# Nanobody mutations against a stage 0 sporulation protein A homolog

The target is the stage 0 sporulation protein A homolog from Pelotomaculum propionicicum.

Target sequence: MKKRIMIVDDSVFARKMLHKILTSHNYEVVGEFESGCAAVSEYKNLNPDLVTMDIIMDGMNGLEALNQILSIDPFAKIIVVSSHNNKDFIELALQAGALYFIVKPYAKDHLLQVVEDVLSVHVR

Starting nanobody: QVQLVESGGGLVQVGGSLRLSCVVSGSTFSLPLIGWYRQAPGKRREMVADILGRGIINYAGSVKGRFTISRDNAKKTSYLQMNNVKPEDTGVYYCRLLPSGTYWGQGTQVTVSS

Predicted structure:
């Protein structure tokens, strides 16, 4: 049974790249969103196994979206994928509940290893 | 460089108790998850318990109610309290980290004897 992944990033290029990488490695992309608000409103209905999320987005702050998803589902598995590389901001994302932080640009194999590792976490 | 050191293993009688520790060094970031796994002879490594940095805990069904996981974030240490141990709890116990890739310790042997 394919693991179901939600992608949140306001960059069309970034979403398209992630979609291609994930679907070519036996993952299902169940939703793509360009804003934190849209992702939060659809999270419960889509019930994904994993969320990849850019923290730098227009509108709702990505940390806000992270916090709101975790209030809906405390067991949500979230990987932050972002060009933001400030150490203090990375630490804030991890403290907020992200399971991993990937700084763009990333190697395909590194992304896939992180996705596999995070999906192996048993929190329910 | 990240290192994990498990300790506290040994021989324990059926029904007895044992406390394992996992000390993490070399990590510059918060540890969003520390997990305990075990491997019995001839079996695959299996999850025992996970604890998230925000305090959420999950146990394997076979240990729920008997084992307790905890963590001390300031010391970057996780503890696994094993109570009412059974023969099937025999194995090598490992701790595991996310994020920074998957890191495993060398393991600590637990042997349950009657």

All structures and effects on binding described here are computed, and none has been checked by experiment.

## Trial 1: I56V/P99G

In the starting binder, I56 of CDR2 rests against target P74 and F75, and P99 of CDR3 against target L99 and Y100. Changing them to valine and glycine brings a large predicted gain, and the pair becomes the running best.

V56 keeps the contact with F75, while G99 forms a backbone-to-backbone hydrogen bond with target F101. Proline is rigid and has no amide hydrogen, so glycine plausibly frees the loop to pair with the target's strand, although neither mutation is tested alone.

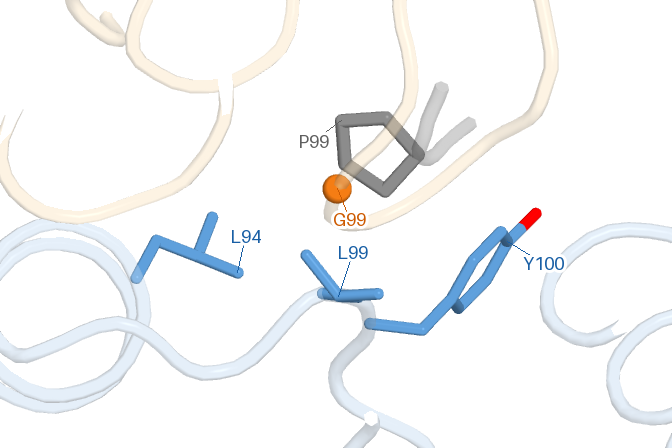
P99G near target L94, L99 and Y100, with the old side chain gray, the new residue orange and the target's residues blue. Throughout, dashed lines are the polar contacts of just the one model drawn; some don't hold up in repeat predictions, and the text doesn't count them.

## Trial 2: G53L/G101W

Two binder glycines receive bulky side chains: G53, which grazes target G97 and L99, and G101, which just reaches target Y100. The variant scores far below the running best and is dropped. It has no reliable modeled pose; crowding at either site is one possible cause.

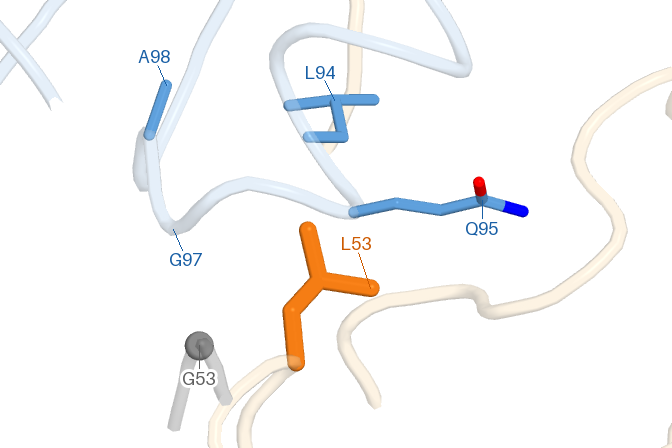
G53L beside target L94, Q95, G97 and A98.

## Trial 3: F29Y

F29, in the binder's CDR1, lies against I90 and E91 on a target helix, and tyrosine adds only a hydroxyl. The result is a large predicted loss, so F29 stays. The binder can no longer be placed with confidence, perhaps because the hydroxyl is costly to bury there.

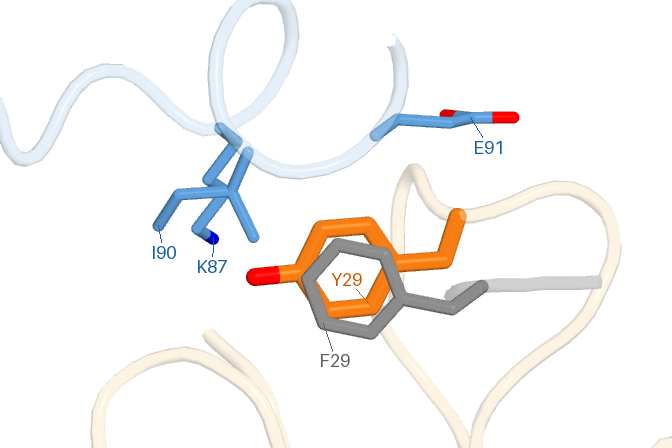
F29Y with target K87, I90 and E91.

## Trial 4: F29I/L98Y

Isoleucine replaces binder F29 over target I90 and E91, and tyrosine replaces binder L98, which leans on target Y100. Together they are expected to hurt badly, and neither is kept. No dependable pose emerges. A branched side chain may cover the helix less well than a flat ring, but either mutation could be responsible.

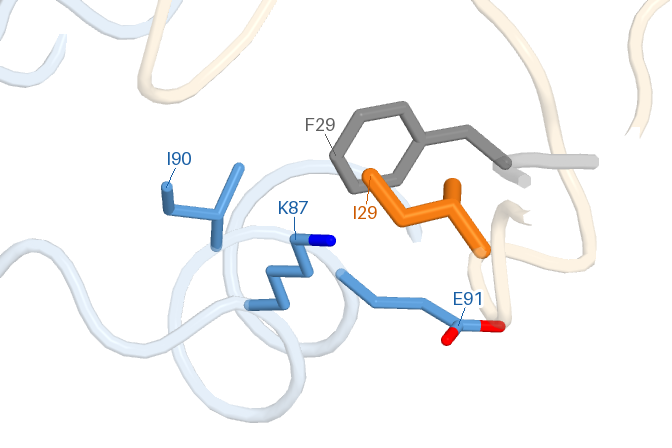
F29I next to target K87, I90 and E91.

## Trial 5: F29R/G99N

Binder F29, against target I90 and E91, becomes arginine, while G99, bonded to the backbone of target F101, becomes asparagine. This pair scores far below the running best and is discarded. With no trustworthy pose, I can only suggest that charge suits I90 poorly, or that a side chain at binder position 99 obstructs the backbone pairing.

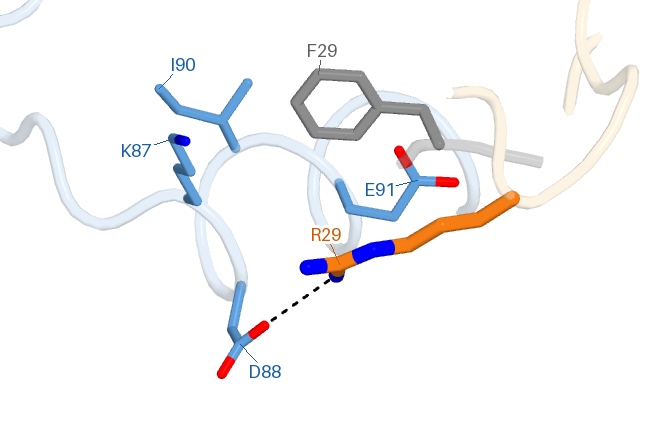
F29R among target K87, D88, I90 and E91.

## Trial 6: G53A/G99F

Alanine replaces binder G53, which skims target G97 and L99, and phenylalanine replaces G99, the backbone partner of target F101. A predicted loss follows, and both glycines stay.

A53 only brushes target L94, and F99 does little more against L94 and Y100. The hydrogen bond to F101 disappears, and several neighboring contacts revert to their starting pattern. The ring probably holds CDR3 off the strand, though A53 may contribute.

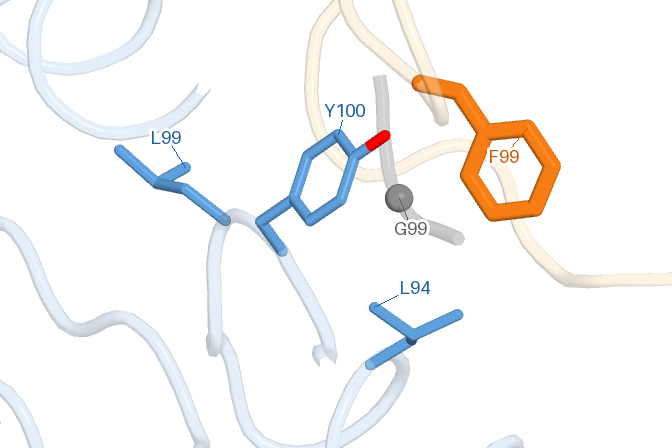
G99F with target L94, L99 and Y100.

## Trial 7: F29Y/T102S

Tyrosine at binder F29, over target I90 and E91, is now combined with serine at T102, a CDR3 residue that hydrogen-bonds to target Y100 and D117 and also presses against D117. The combination scores below the running best and is set aside.

The binder docks differently: Y29 meets target K87, I90 and F101, while S102 has no lasting contact. The new arrangement apparently fails to make up for the threonine's lost bonds.

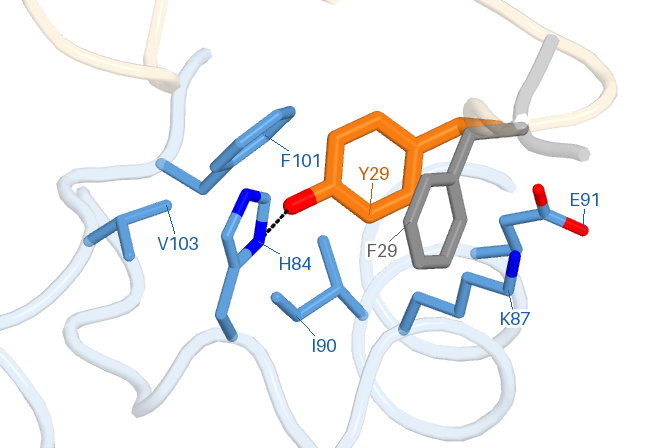
F29Y with target H84, K87, I90, E91, F101 and V103, the old binder superposed on the new pose.

## Trial 8: L33D

Binder L33 in CDR1 sits against target L99. Aspartate here is expected to hurt greatly and is not carried forward. Modeling finds no convincing pose, plausibly because a carboxylate must shed water to lie against leucine and gets no partner in return.

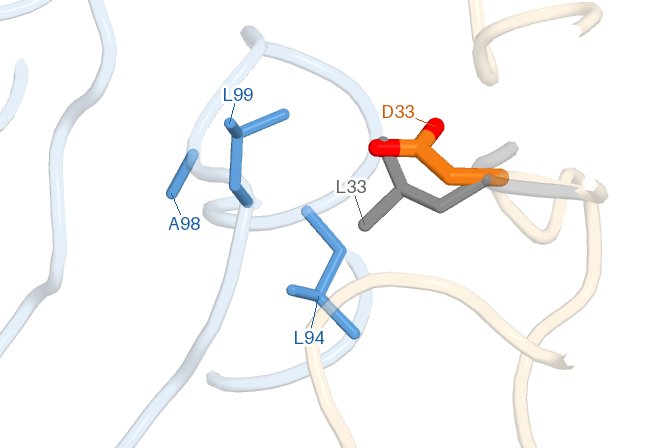
L33D near target L94, A98 and L99, the variant superposed on the earlier design's pose.

## Trial 9: L52Y

Binder L52 in CDR2 touches target V121. With tyrosine in its place, the design scores above the running best and takes over that role.

Y52 reaches target L99, and in CDR1, F29 regains target L94 and P32 regains L99. Hydrogen bonds from binder S30 to target Q95 and from binder N58 to the backbone of target H122 are lost, which suggests that broader nonpolar packing outweighs them.

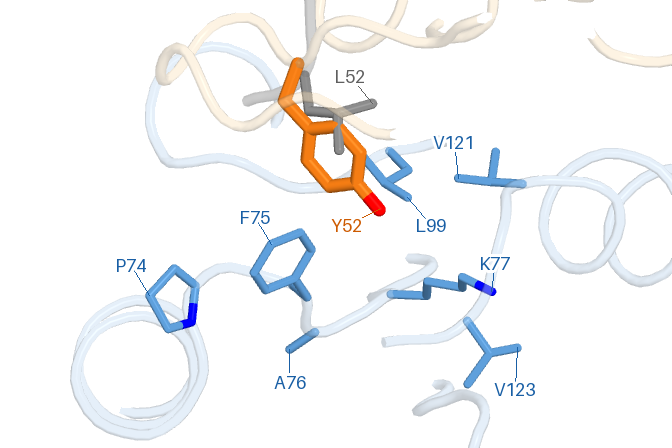
L52Y amid target P74, F75, A76, K77, L99, V121 and V123.

## Trial 10: T102S

Serine alone now replaces binder T102, which hydrogen-bonds to target Y100 and D117. Removing that methyl group causes a large predicted loss, so threonine remains. S102 holds on to D117 but loses its bonds to Y100. Threonine's branch may help orient both the hydroxyl and the local backbone.

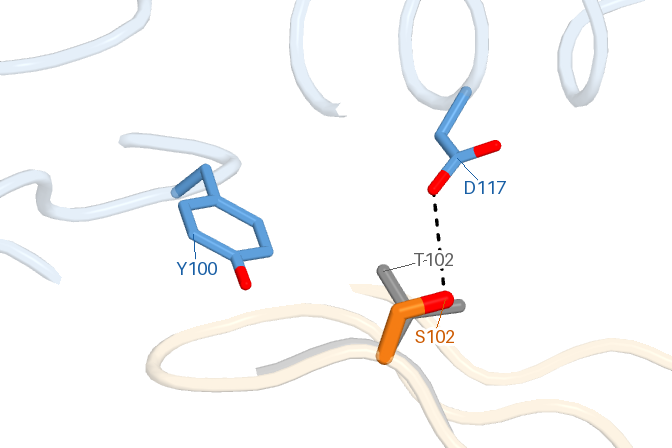
T102S beside target Y100 and D117.

## Trial 11: G99D

Binder G99 now pairs with the backbones of target L99 and F101. Aspartate there scores far below the running best and is rejected. D99 loses the pairing and merely grazes target L94. As with phenylalanine, a side chain seems to prevent close approach to the strand, and the charge may add a penalty.

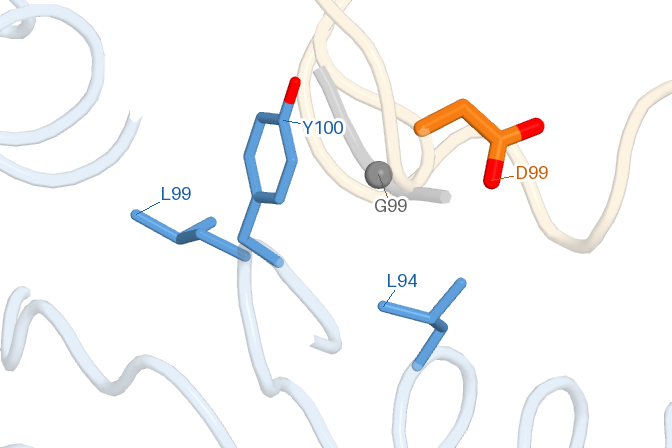
G99D near target L94, L99 and Y100.

## Trial 12: P32D

Binder P32 in CDR1 lays its ring on target L99. Substituting aspartate gives a large predicted loss, and proline is retained. No pose is reliable, but the result echoes L33D: this nonpolar patch probably disfavors charge, and the loop may also miss proline's stiffness.

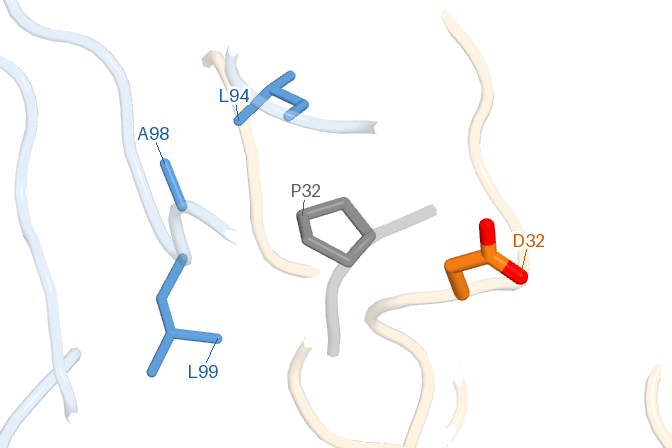
P32D with target L94, A98 and L99.

## Trial 13: L33F

Binder L33, now touching target L99 and V121, is enlarged to phenylalanine. The mutation is expected to help and joins the running best.

F33 has the same partners, which its ring may cover more fully. Elsewhere, binder P32 picks up target L94, R54 hydrogen-bonds to target N67, and R96 trades a bond to the backbone of target D117 for a salt bridge. Packing against target Q95 and V118 is lost, so the benefit may reflect a wider settling of the loops.

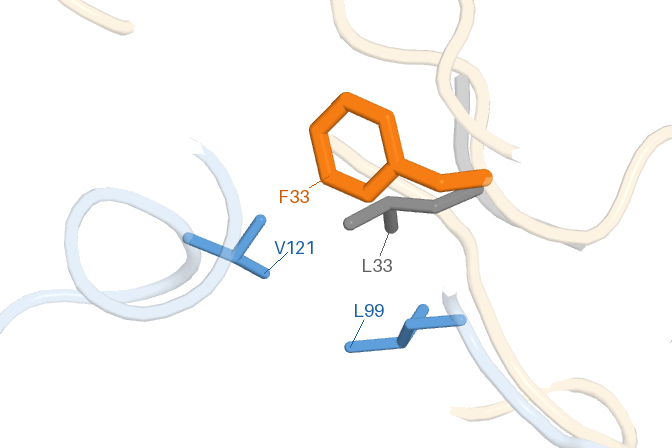
L33F against target L99 and V121.

## Trial 14: T102S

With F33 in place, serine again replaces binder T102, still bonded to target Y100 and D117. The design scores below the running best, which keeps its threonine.

S102 preserves its backbone bond to Y100 and its bond to D117, but the side-chain bond to Y100 goes, and binder P32 and F33 slip off target L99. Again, the more mobile serine seems to anchor the loop less well.

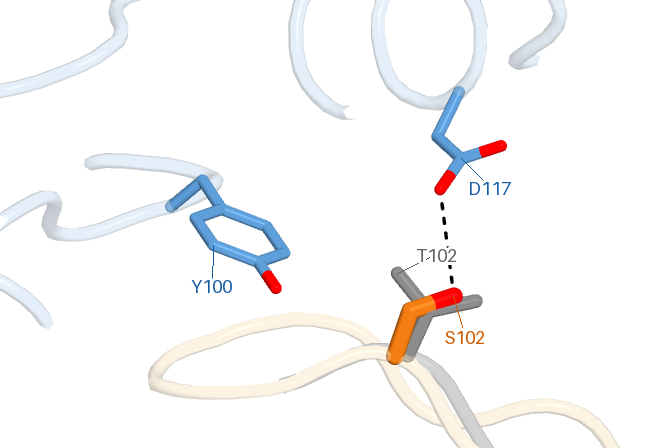
T102S with target Y100 and D117.

## Trial 15: R54V

Binder R54 in CDR2 lies along target N67 and L70 and hydrogen-bonds to N67 and the backbone of target A96. Valine scores about level with it, and the running best is unchanged. V54 contacts target L70 and P74 without those bonds. Compact nonpolar packing may be worth about as much as polar bonds that compete with water.

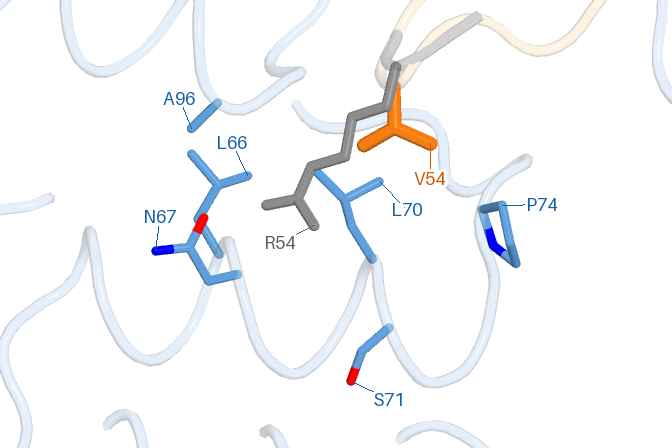
R54V among target L66, N67, L70, S71, P74 and A96.

## Trial 16: Y52F

Binder Y52 sits against target F75, L99 and V121 and hydrogen-bonds to the F75 backbone. Removing its hydroxyl leaves predicted binding essentially unchanged, and tyrosine stays. F52 keeps the same packing partners, so the ring appears to be what matters.

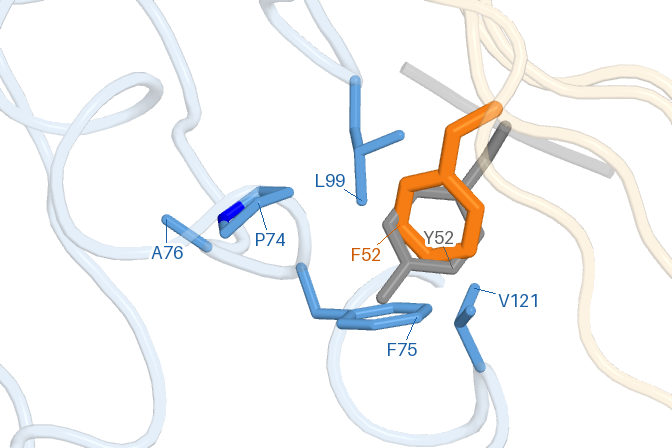
Y52F beside target P74, F75, A76, L99 and V121.

## The final design: L33F/L52Y/I56V/P99G

The best design overall comes from trial 13 and scores far above the start, with a confidently modeled interface.

Final nanobody: QVQLVESGGGLVQVGGSLRLSCVVSGSTFSLPFIGWYRQAPGKRREMVADIYGRGVINYAGSVKGRFTISRDNAKKTSYLQMNNVKPEDTGVYYCRLLGSGTYWGQGTQVTVSS

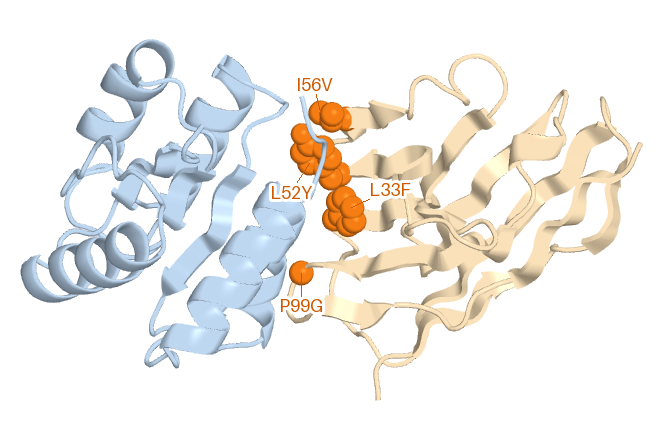
The final complex, with the target pale blue, the binder pale orange and the side chains that differ from the start as orange spheres.

## What this target wants from a binder

The predictions favor nonpolar cover for target L94, L99 and V121, supplied by binder P32 and aromatic rings at 33 and 52. They also favor keeping binder F29 against the target helix around I90: tyrosine is expected to hurt, as are isoleucine and arginine, though those two appear only alongside other mutations.

In CDR3, the preference is for glycine at 99, pairing with the backbone of target L99 and F101, and threonine at 102, linking target Y100 and D117. Binder S30 and R96 add polar contacts to target E91 and D117 respectively, but are never varied. There is latitude at binder position 54, where valine matches arginine, and at 52, where the hydroxyl is optional.

The predictions argue against aspartate at binder positions 32 and 33, a side chain at 99, and serine at 102. Enlarging binder G53 or G101 also looks unpromising, although neither is changed in isolation.